Designing an antibody Fv against a Peptoniphilaceae relaxase

A tyrosine that directly follows two glutamates marks a largely helical site on the target, a relaxase/mobilization nuclease domain protein from Peptoniphilaceae. Nothing here has been assayed: all structures and effects on binding are a model's predictions.

Target sequence: MKSLSQDMENVNTINKYREIYKYHKKNPEDKQFAEEYYSELSVYKIAAKEILENYKKLPNTKEILSNLDKLQEKKNTLMQEYSSSKSTMDEFYKIRKNYGIYMDKEMER

Starting Fv: VH: QVQLVQSGAEVKKPGASVKVSCETSGYPFKFYAVSWVRQAPGHGLEWMGWIRAIFDEINYAQKLQGRVTMTTDTSTSTAYMELRSLRSDDTAVYYCARLNMRTGSLDYWGQGTLVTVSS VL: DIQMTQSPSSVSASVGDRVTITCRASQGISNGLAWFQHKPGKAPKLLIYAASKLASGVPSRFSGSGSGTDFTLTISSLQPEDFATYYCQQYYSDPITFGQGTRLEIK

Backbone model:
Amino acid sequence: MKSLSQDMENVNTINKYREIYKYHKKNPEDKQFAEEYYSELSVYKIAAKEILENYKKLPNTKEILSNLDKLQEKKNTLMQEYSSSKSTMDEFYKIRKNYGIYMDKEMER
Amino acid sequence: QVQLVQSGAEVKKPGASVKVSCETSGYPFKFYAVSWVRQAPGHGLEWMGWIRAIFDEINYAQKLQGRVTMTTDTSTSTAYMELRSLRSDDTAVYYCARLNMRTGSLDYWGQGTLVTVSS
Amino acid sequence: DIQMTQSPSSVSASVGDRVTITCRASQGISNGLAWFQHKPGKAPKLLIYAASKLASGVPSRFSGSGSGTDFTLTISSLQPEDFATYYCQQYYSDPITFGQGTRLEIK
């Protein structure tokens, strides 16, 4: 099991490079951009994969999607219980969902 | 189709400030650094610094630290360079150029903005 | 700071000539070097990056060579539109620095 420090570093990496990743996925024909940001895209993919692997015991994507309203309510409750300290669990669900969509497209190829 | 279009020439007195704009088109502005380079009459090219919007990254030439401010407006894809406390030796043509952060090349340039500092 | 010294400061040549311009860095810069063409009243134009790679849309008569501290720009057969000032630029380390320029004039 990876340390909490490593998980936070991976989440920070994902958040830092998210816009770069989204642009690349939307514009795969822009080869200059992909070359410019090759390292950042690679680090993003590694960090996202590690987060998904560390939290693969979470409910499957189907169950998470079917309970999105309940997850939003739980997010609000968790934020309240943990005072002003951020909760990383809601961020992990967002990252996992985005990464899962990406992996599904890659597998269809 | 990449274009960088700069604001017009300016005449300033010593001690004043100047702000030059660089409106870009034809590429995803937020992800590329804009570098500022100037050329004084009879001199070579002098690098002033660069700014990249995606990470709010700025790097000023040490010689100009404290006198220069670079900003961006991503909604208009425009970069700005402000130089304060102008001196006569700040008279130059000021260029913006797109910086490829991986290779360091300045692949597309604006047309230049003449700033004249005279009493 | 890494100083870039160009040689010669000016050169006179005829259309069709082979011209070489050199650039020396004050310390090693690997292949972190670019060449620019600059004509009066126009923006500089990138010719060569990574010491030897031709920029998009640049004629093949332009070539670059070298690594470390010594670099060369070569124009294999000079054309009328090639009369300009040429600058080398290092981007190996900040601050980015330029050579002082080489003026290429018609003989």

HC and LC denote the binder's heavy and light chains, each numbered sequentially rather than by an antibody scheme. At the start, HC Phe31 in CDR-H1 nestles among target Glu19, Ile20, Tyr23, Phe33 and Tyr37. CDR-H2 lies against target Lys16, Tyr17 and Ile20, while CDR-H3 reaches target Glu35 and Glu36. Each trial modifies the running best and is compared with it.

1. What happens with HC R52M/I54W/F55N/M101N? Predicted binding is reduced. The substitutions replace HC Ile54 and Phe55, which both rest on target Ile20, so disturbed hydrophobic packing is a plausible cause. The variant cannot be placed reliably, however, and no single substitution can be blamed.

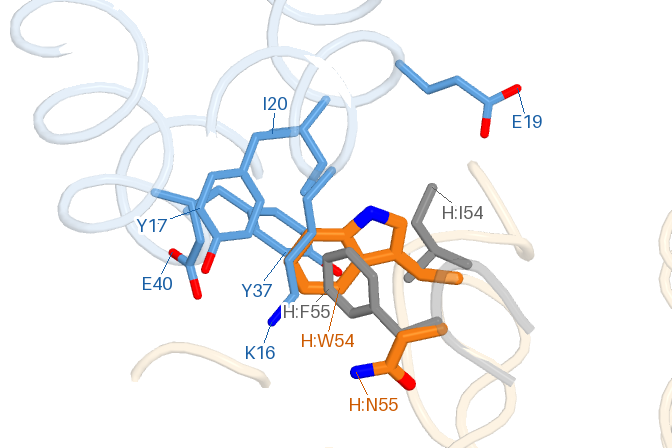
HC I54W/F55N is overlaid on the earlier pose near target Lys16, Tyr17 and Ile20, with old side chains gray, new ones orange and target residues blue. These views use one predicted model apiece and draw its polar contacts as dashes; the description keeps to bonds found in a majority of the models.

2. How does HC P28D/I54V/R98H/R102Y fare? It is expected to reduce affinity. Originally, HC Pro28 leans on target Tyr23, and HC Arg102 on target Glu35. Adding an acid and removing two arginines may suit this acidic site poorly, though the new contacts are uncertain.

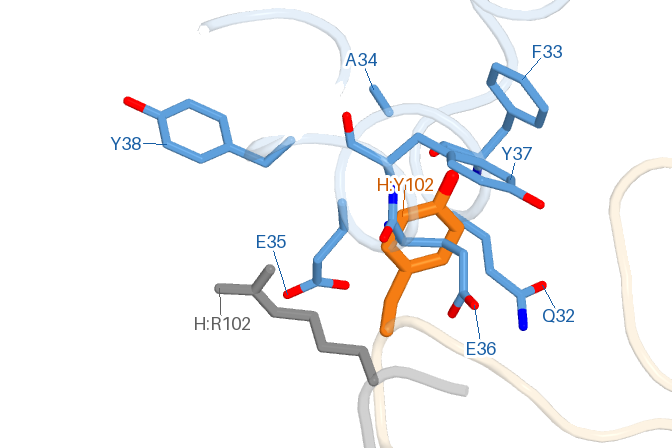
HC R102Y is overlaid on the earlier pose near target Glu35 and Glu36.

3. What comes of exchanging aromatic rings through HC F31Y/Y32H/F55W? The modelled interaction gets weaker. Both HC phenylalanines fit against target Ile20 and its neighbours, whereas HC Tyr32 only grazes target Gln32 and Phe33. Ring size and polarity may matter, but no dependable pose shows how.

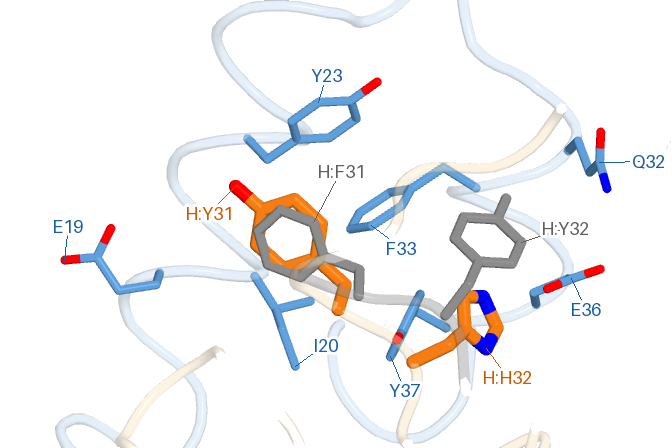
HC F31Y/Y32H appears with target Ile20, Tyr23, Phe33 and Tyr37.

4. What does HC F31S/I54R/R98Y/R102K do? It is predicted to impair binding, and its placement is unresolved. Serine probably cannot fill the space HC Phe31 occupies, and arginine brings a charge where HC Ile54 meets nonpolar target Ile20. The CDR-H3 substitutions may also contribute.

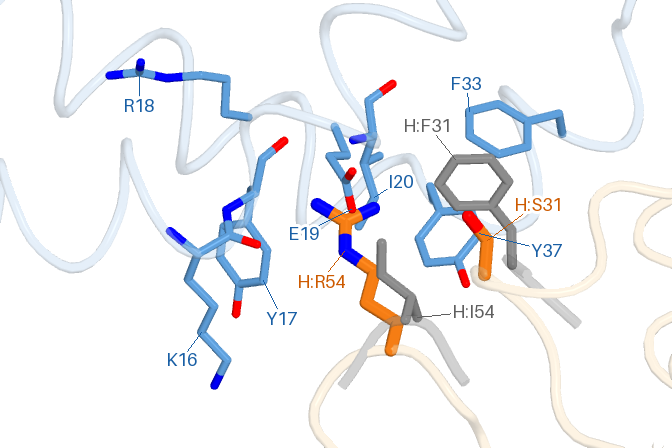
HC F31S/I54R is overlaid on the earlier pose near target Ile20, Phe33 and Tyr37.

5. How does the design respond to HC Y32E/I54G? Predicted binding is reduced. Glycine removes the side chain touching target Ile20, while glutamate puts a negative charge near target Phe33 and the acidic stretch beyond it. Without a trustworthy pose, either explanation remains an inference.

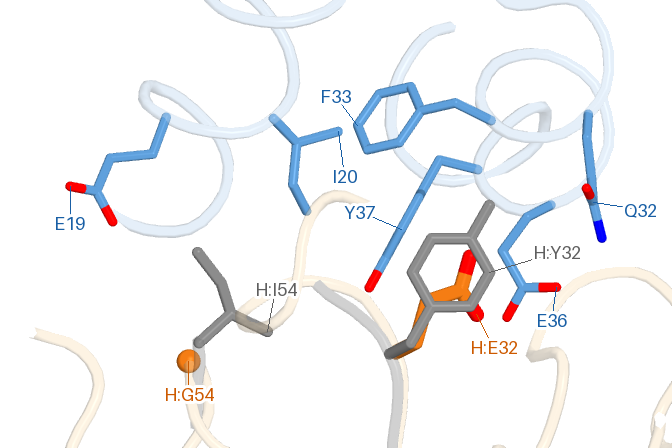
HC Y32E/I54G is overlaid on the earlier pose near target Ile20, Phe33 and Glu36.

6. What follows from HC R52E/R98H/N100R/R102W? The set is expected to reduce affinity, so the starting design remains the running best. HC Arg102 lies against target Glu35, and the other three only brush the target. The net loss of positive charge could be unfavorable, but the variant's geometry is unclear.

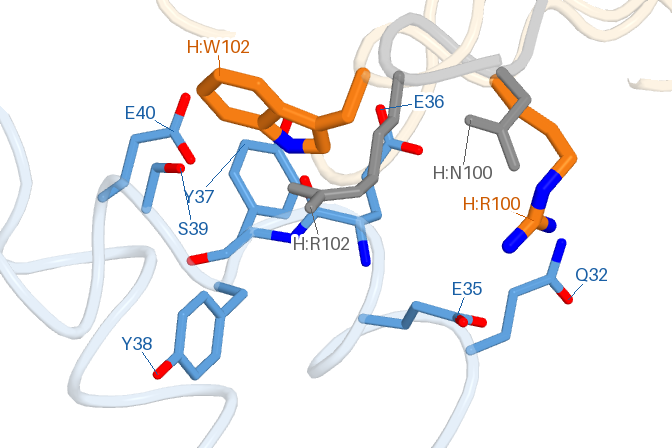
HC N100R/R102W is overlaid on the earlier pose near target Gln32, Glu35 and Glu36.

7. What about HC N100S/M101F/R102P in CDR-H3? Predicted binding is greatly improved, making this the running best. HC Ser100 hydrogen-bonds to target Glu36, which asparagine hardly reached. HC Phe101 keeps the backbone hydrogen bond to that glutamate, and HC Pro102 rests against it. As the pose shifts, HC Tyr32 also meets target Glu36, and HC Arg98 hydrogen-bonds to target Gln32. A short hydroxyl side chain and a stiffer loop may fit better here, but the credit belongs to the set.

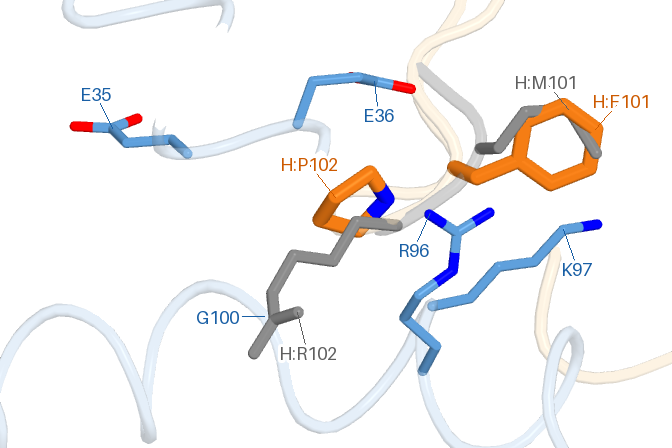
HC M101F/R102P appears near target Glu35 and Glu36, with the old binder overlaid on the new pose.

8. What is the effect of HC D107Y alone? It is expected to enhance affinity and is carried forward. The CDR-H3 aspartate's hydrogen bond to target Gln32 disappears, and tyrosine makes no lasting contact. The pose shifts, however, and HC Tyr32 gains a hydrogen bond to the backbone of target Phe33. The benefit seems indirect, perhaps helped by removing a negative charge.

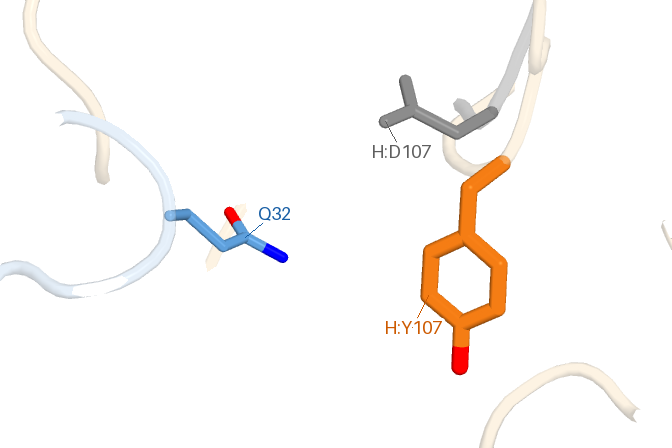
HC D107Y is shown with target Gln32.

9. Where does HC T103R lead? The modelled interaction gets much weaker, and the running best stands. Threonine has no stable contact, whereas arginine forms a salt bridge with target Glu36, as does HC Arg52 in the shifted pose. Meanwhile, HC Tyr32 loses its hydrogen bond to target Phe33 and its packing against Glu36, and HC Arg98 loses its bond to target Gln32. Here the new charge pairs apparently cost more than they supply.

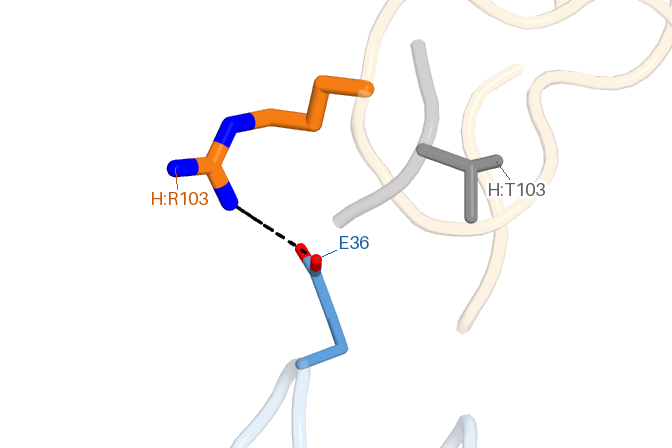
HC T103R appears with target Glu36, with the old binder overlaid on the new pose.

10. How does HC I54V/D56S/T103R fare with LC Y91F? The combination is predicted to improve binding and becomes the running best. HC Arg103 now pairs with target Glu35, sparing the contacts around Glu36. The smaller HC Val54 leaves target Ile20 and only skims Glu19 and Tyr37, while HC Phe55 reaches target Tyr37 as the pose shifts. HC position 56 and LC position 91 have no steady contacts before or after. The arginine's value may depend on its partner, though what redirects it is not isolated.

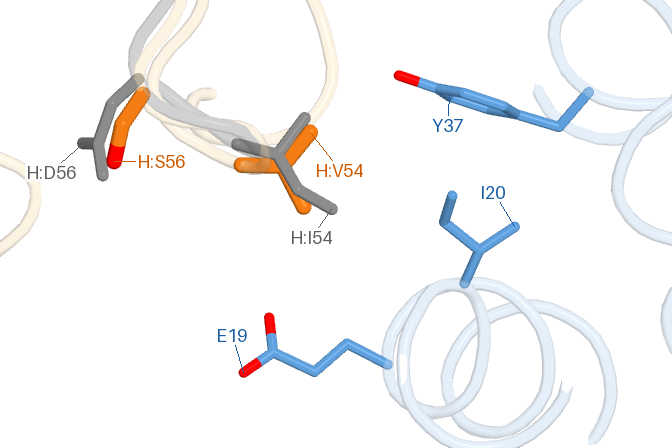
HC I54V/D56S is shown with target Glu19, Ile20 and Tyr37.

11. What results from HC Y32F/V54I/P102A/Y107N? Predicted binding is essentially unchanged, and the set is not kept. HC Phe32 retains its packing but, lacking a hydroxyl, loses the bond to target Phe33. HC Phe55 also loses target Tyr37. In possible compensation, HC Ala102 adds a backbone hydrogen bond to target Glu36, and both it and HC Arg103 press against target Glu35. Contacts at HC positions 54 and 107 do not change.

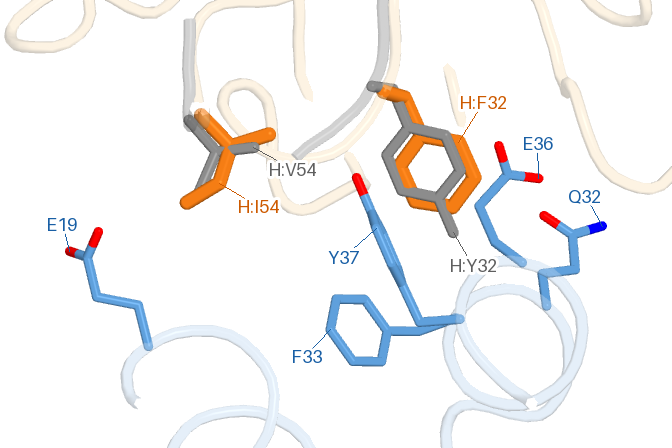
HC Y32F/V54I is shown with target Glu19, Phe33, Glu36 and Tyr37.

12. What does HC F31S/F55Q bring? Predicted binding is sharply reduced. The two rings together cover target Ile20 and the aromatic residues around it. Neither polar replacement holds a contact, and the binder adopts a different pose, suggesting that the pair anchors the interface.

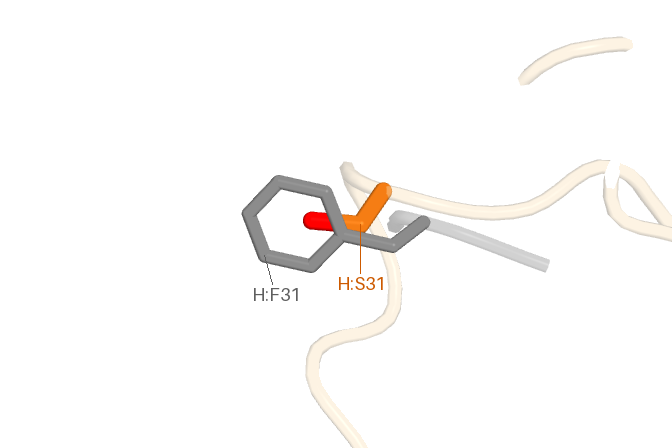
HC F31S appears with the old binder overlaid on the new pose and no target residue close enough to draw.

13. What happens when HC G104A joins LC G32S? The modelled interaction gets stronger, and both are carried forward. Neither position, in CDR-H3 and CDR-L1 respectively, steadily touches the target before or after, so contacts do not explain the result. Replacing flexible glycines might steady the loops.

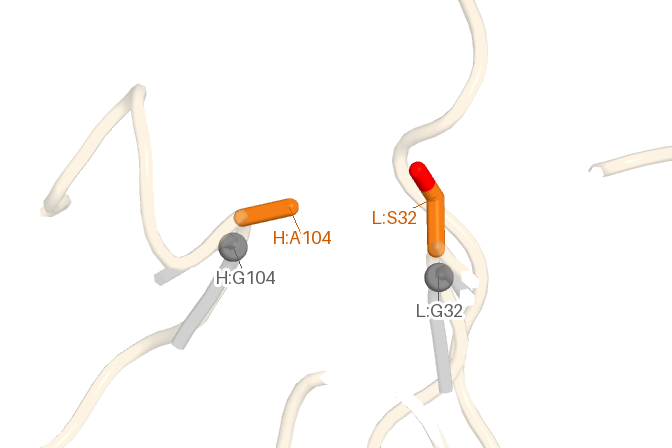
HC G104A and LC G32S appear with no target residue close enough to draw.

14. How does HC K30L/R52Q turn out? It is expected to reduce affinity greatly. In the running best, HC Lys30 forms a salt bridge with target Glu19, and HC Arg52 hydrogen-bonds to target Tyr37. Leucine cannot pair with an acid, and glutamine is shorter than arginine and neutral. Losing those links is a likely cause, although no reliable pose emerges.

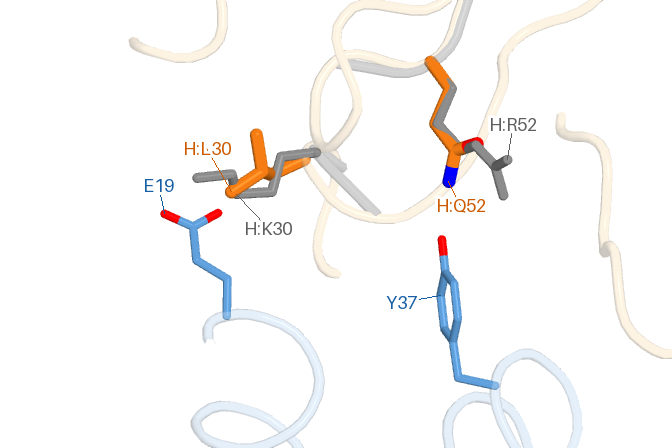
HC K30L/R52Q is overlaid on the earlier pose near target Glu19 and Tyr37.

15. What comes of HC F31Y/S100N? It is predicted to impair binding severely. HC Tyr31 keeps the ring's contacts, adding packing against target Tyr37 and a hydrogen bond to target Glu19. HC Asn100, though, loses serine's hydrogen bond to target Glu36. That is the visible loss, but the added hydroxyl may carry its own cost, and neither substitution is tested alone.

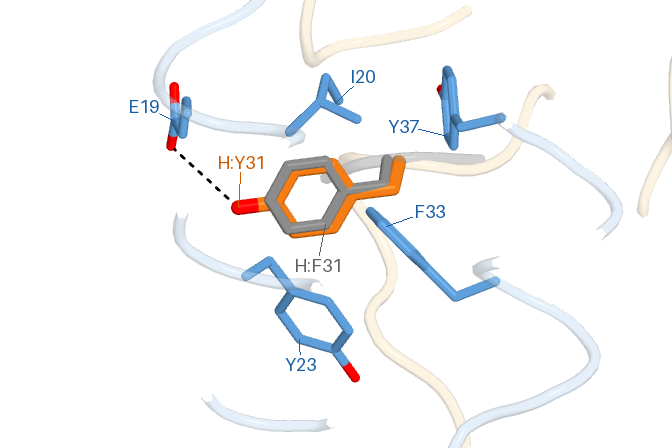
HC F31Y is shown with target Glu19, Ile20, Tyr23, Phe33 and Tyr37.

The overall best design comes from trial 13, with predicted binding greatly improved over the start. It carries HC I54V/D56S/N100S/M101F/R102P/T103R/G104A/D107Y and LC G32S/Y91F.

Final Fv: VH: QVQLVQSGAEVKKPGASVKVSCETSGYPFKFYAVSWVRQAPGHGLEWMGWIRAVFSEINYAQKLQGRVTMTTDTSTSTAYMELRSLRSDDTAVYYCARLSFPRASLYYWGQGTLVTVSS VL: DIQMTQSPSSVSASVGDRVTITCRASQGISNSLAWFQHKPGKAPKLLIYAASKLASGVPSRFSGSGSGTDFTLTISSLQPEDFATYYCQQFYSDPITFGQGTRLEIK

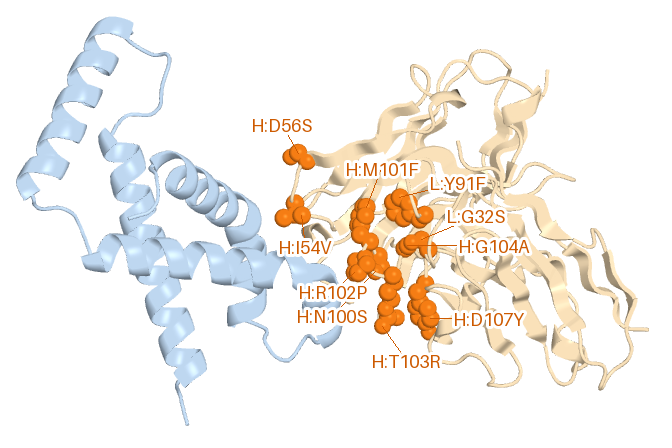
The final complex shows the target in pale blue and the binder in pale orange, with side chains that differ from the start as orange spheres.

The predictions favor a heavy-chain interface with phenylalanines at HC positions 31 and 55, covering target Ile20 and its aromatic neighbours, and HC Pro28 against target Tyr23. Around target Glu36, they favor the small hydroxyl side chain of HC Ser100, the backbone of HC Phe101 and a compact residue at HC position 102. An aromatic ring at HC position 32 spans target Phe33 and Glu36. Basic side chains complete the interface: HC Lys30, Arg52, Arg98 and Arg103 meet target Glu19, Tyr37, Gln32 and Glu35, respectively.

The predictions argue against replacing the two anchoring phenylalanines, stripping away those basic residues, or adding a salt bridge to target Glu36 at the expense of existing hydrogen bonds. Most of these preferences come from combined substitutions, so they apply more firmly to groups of residues than to any one alone.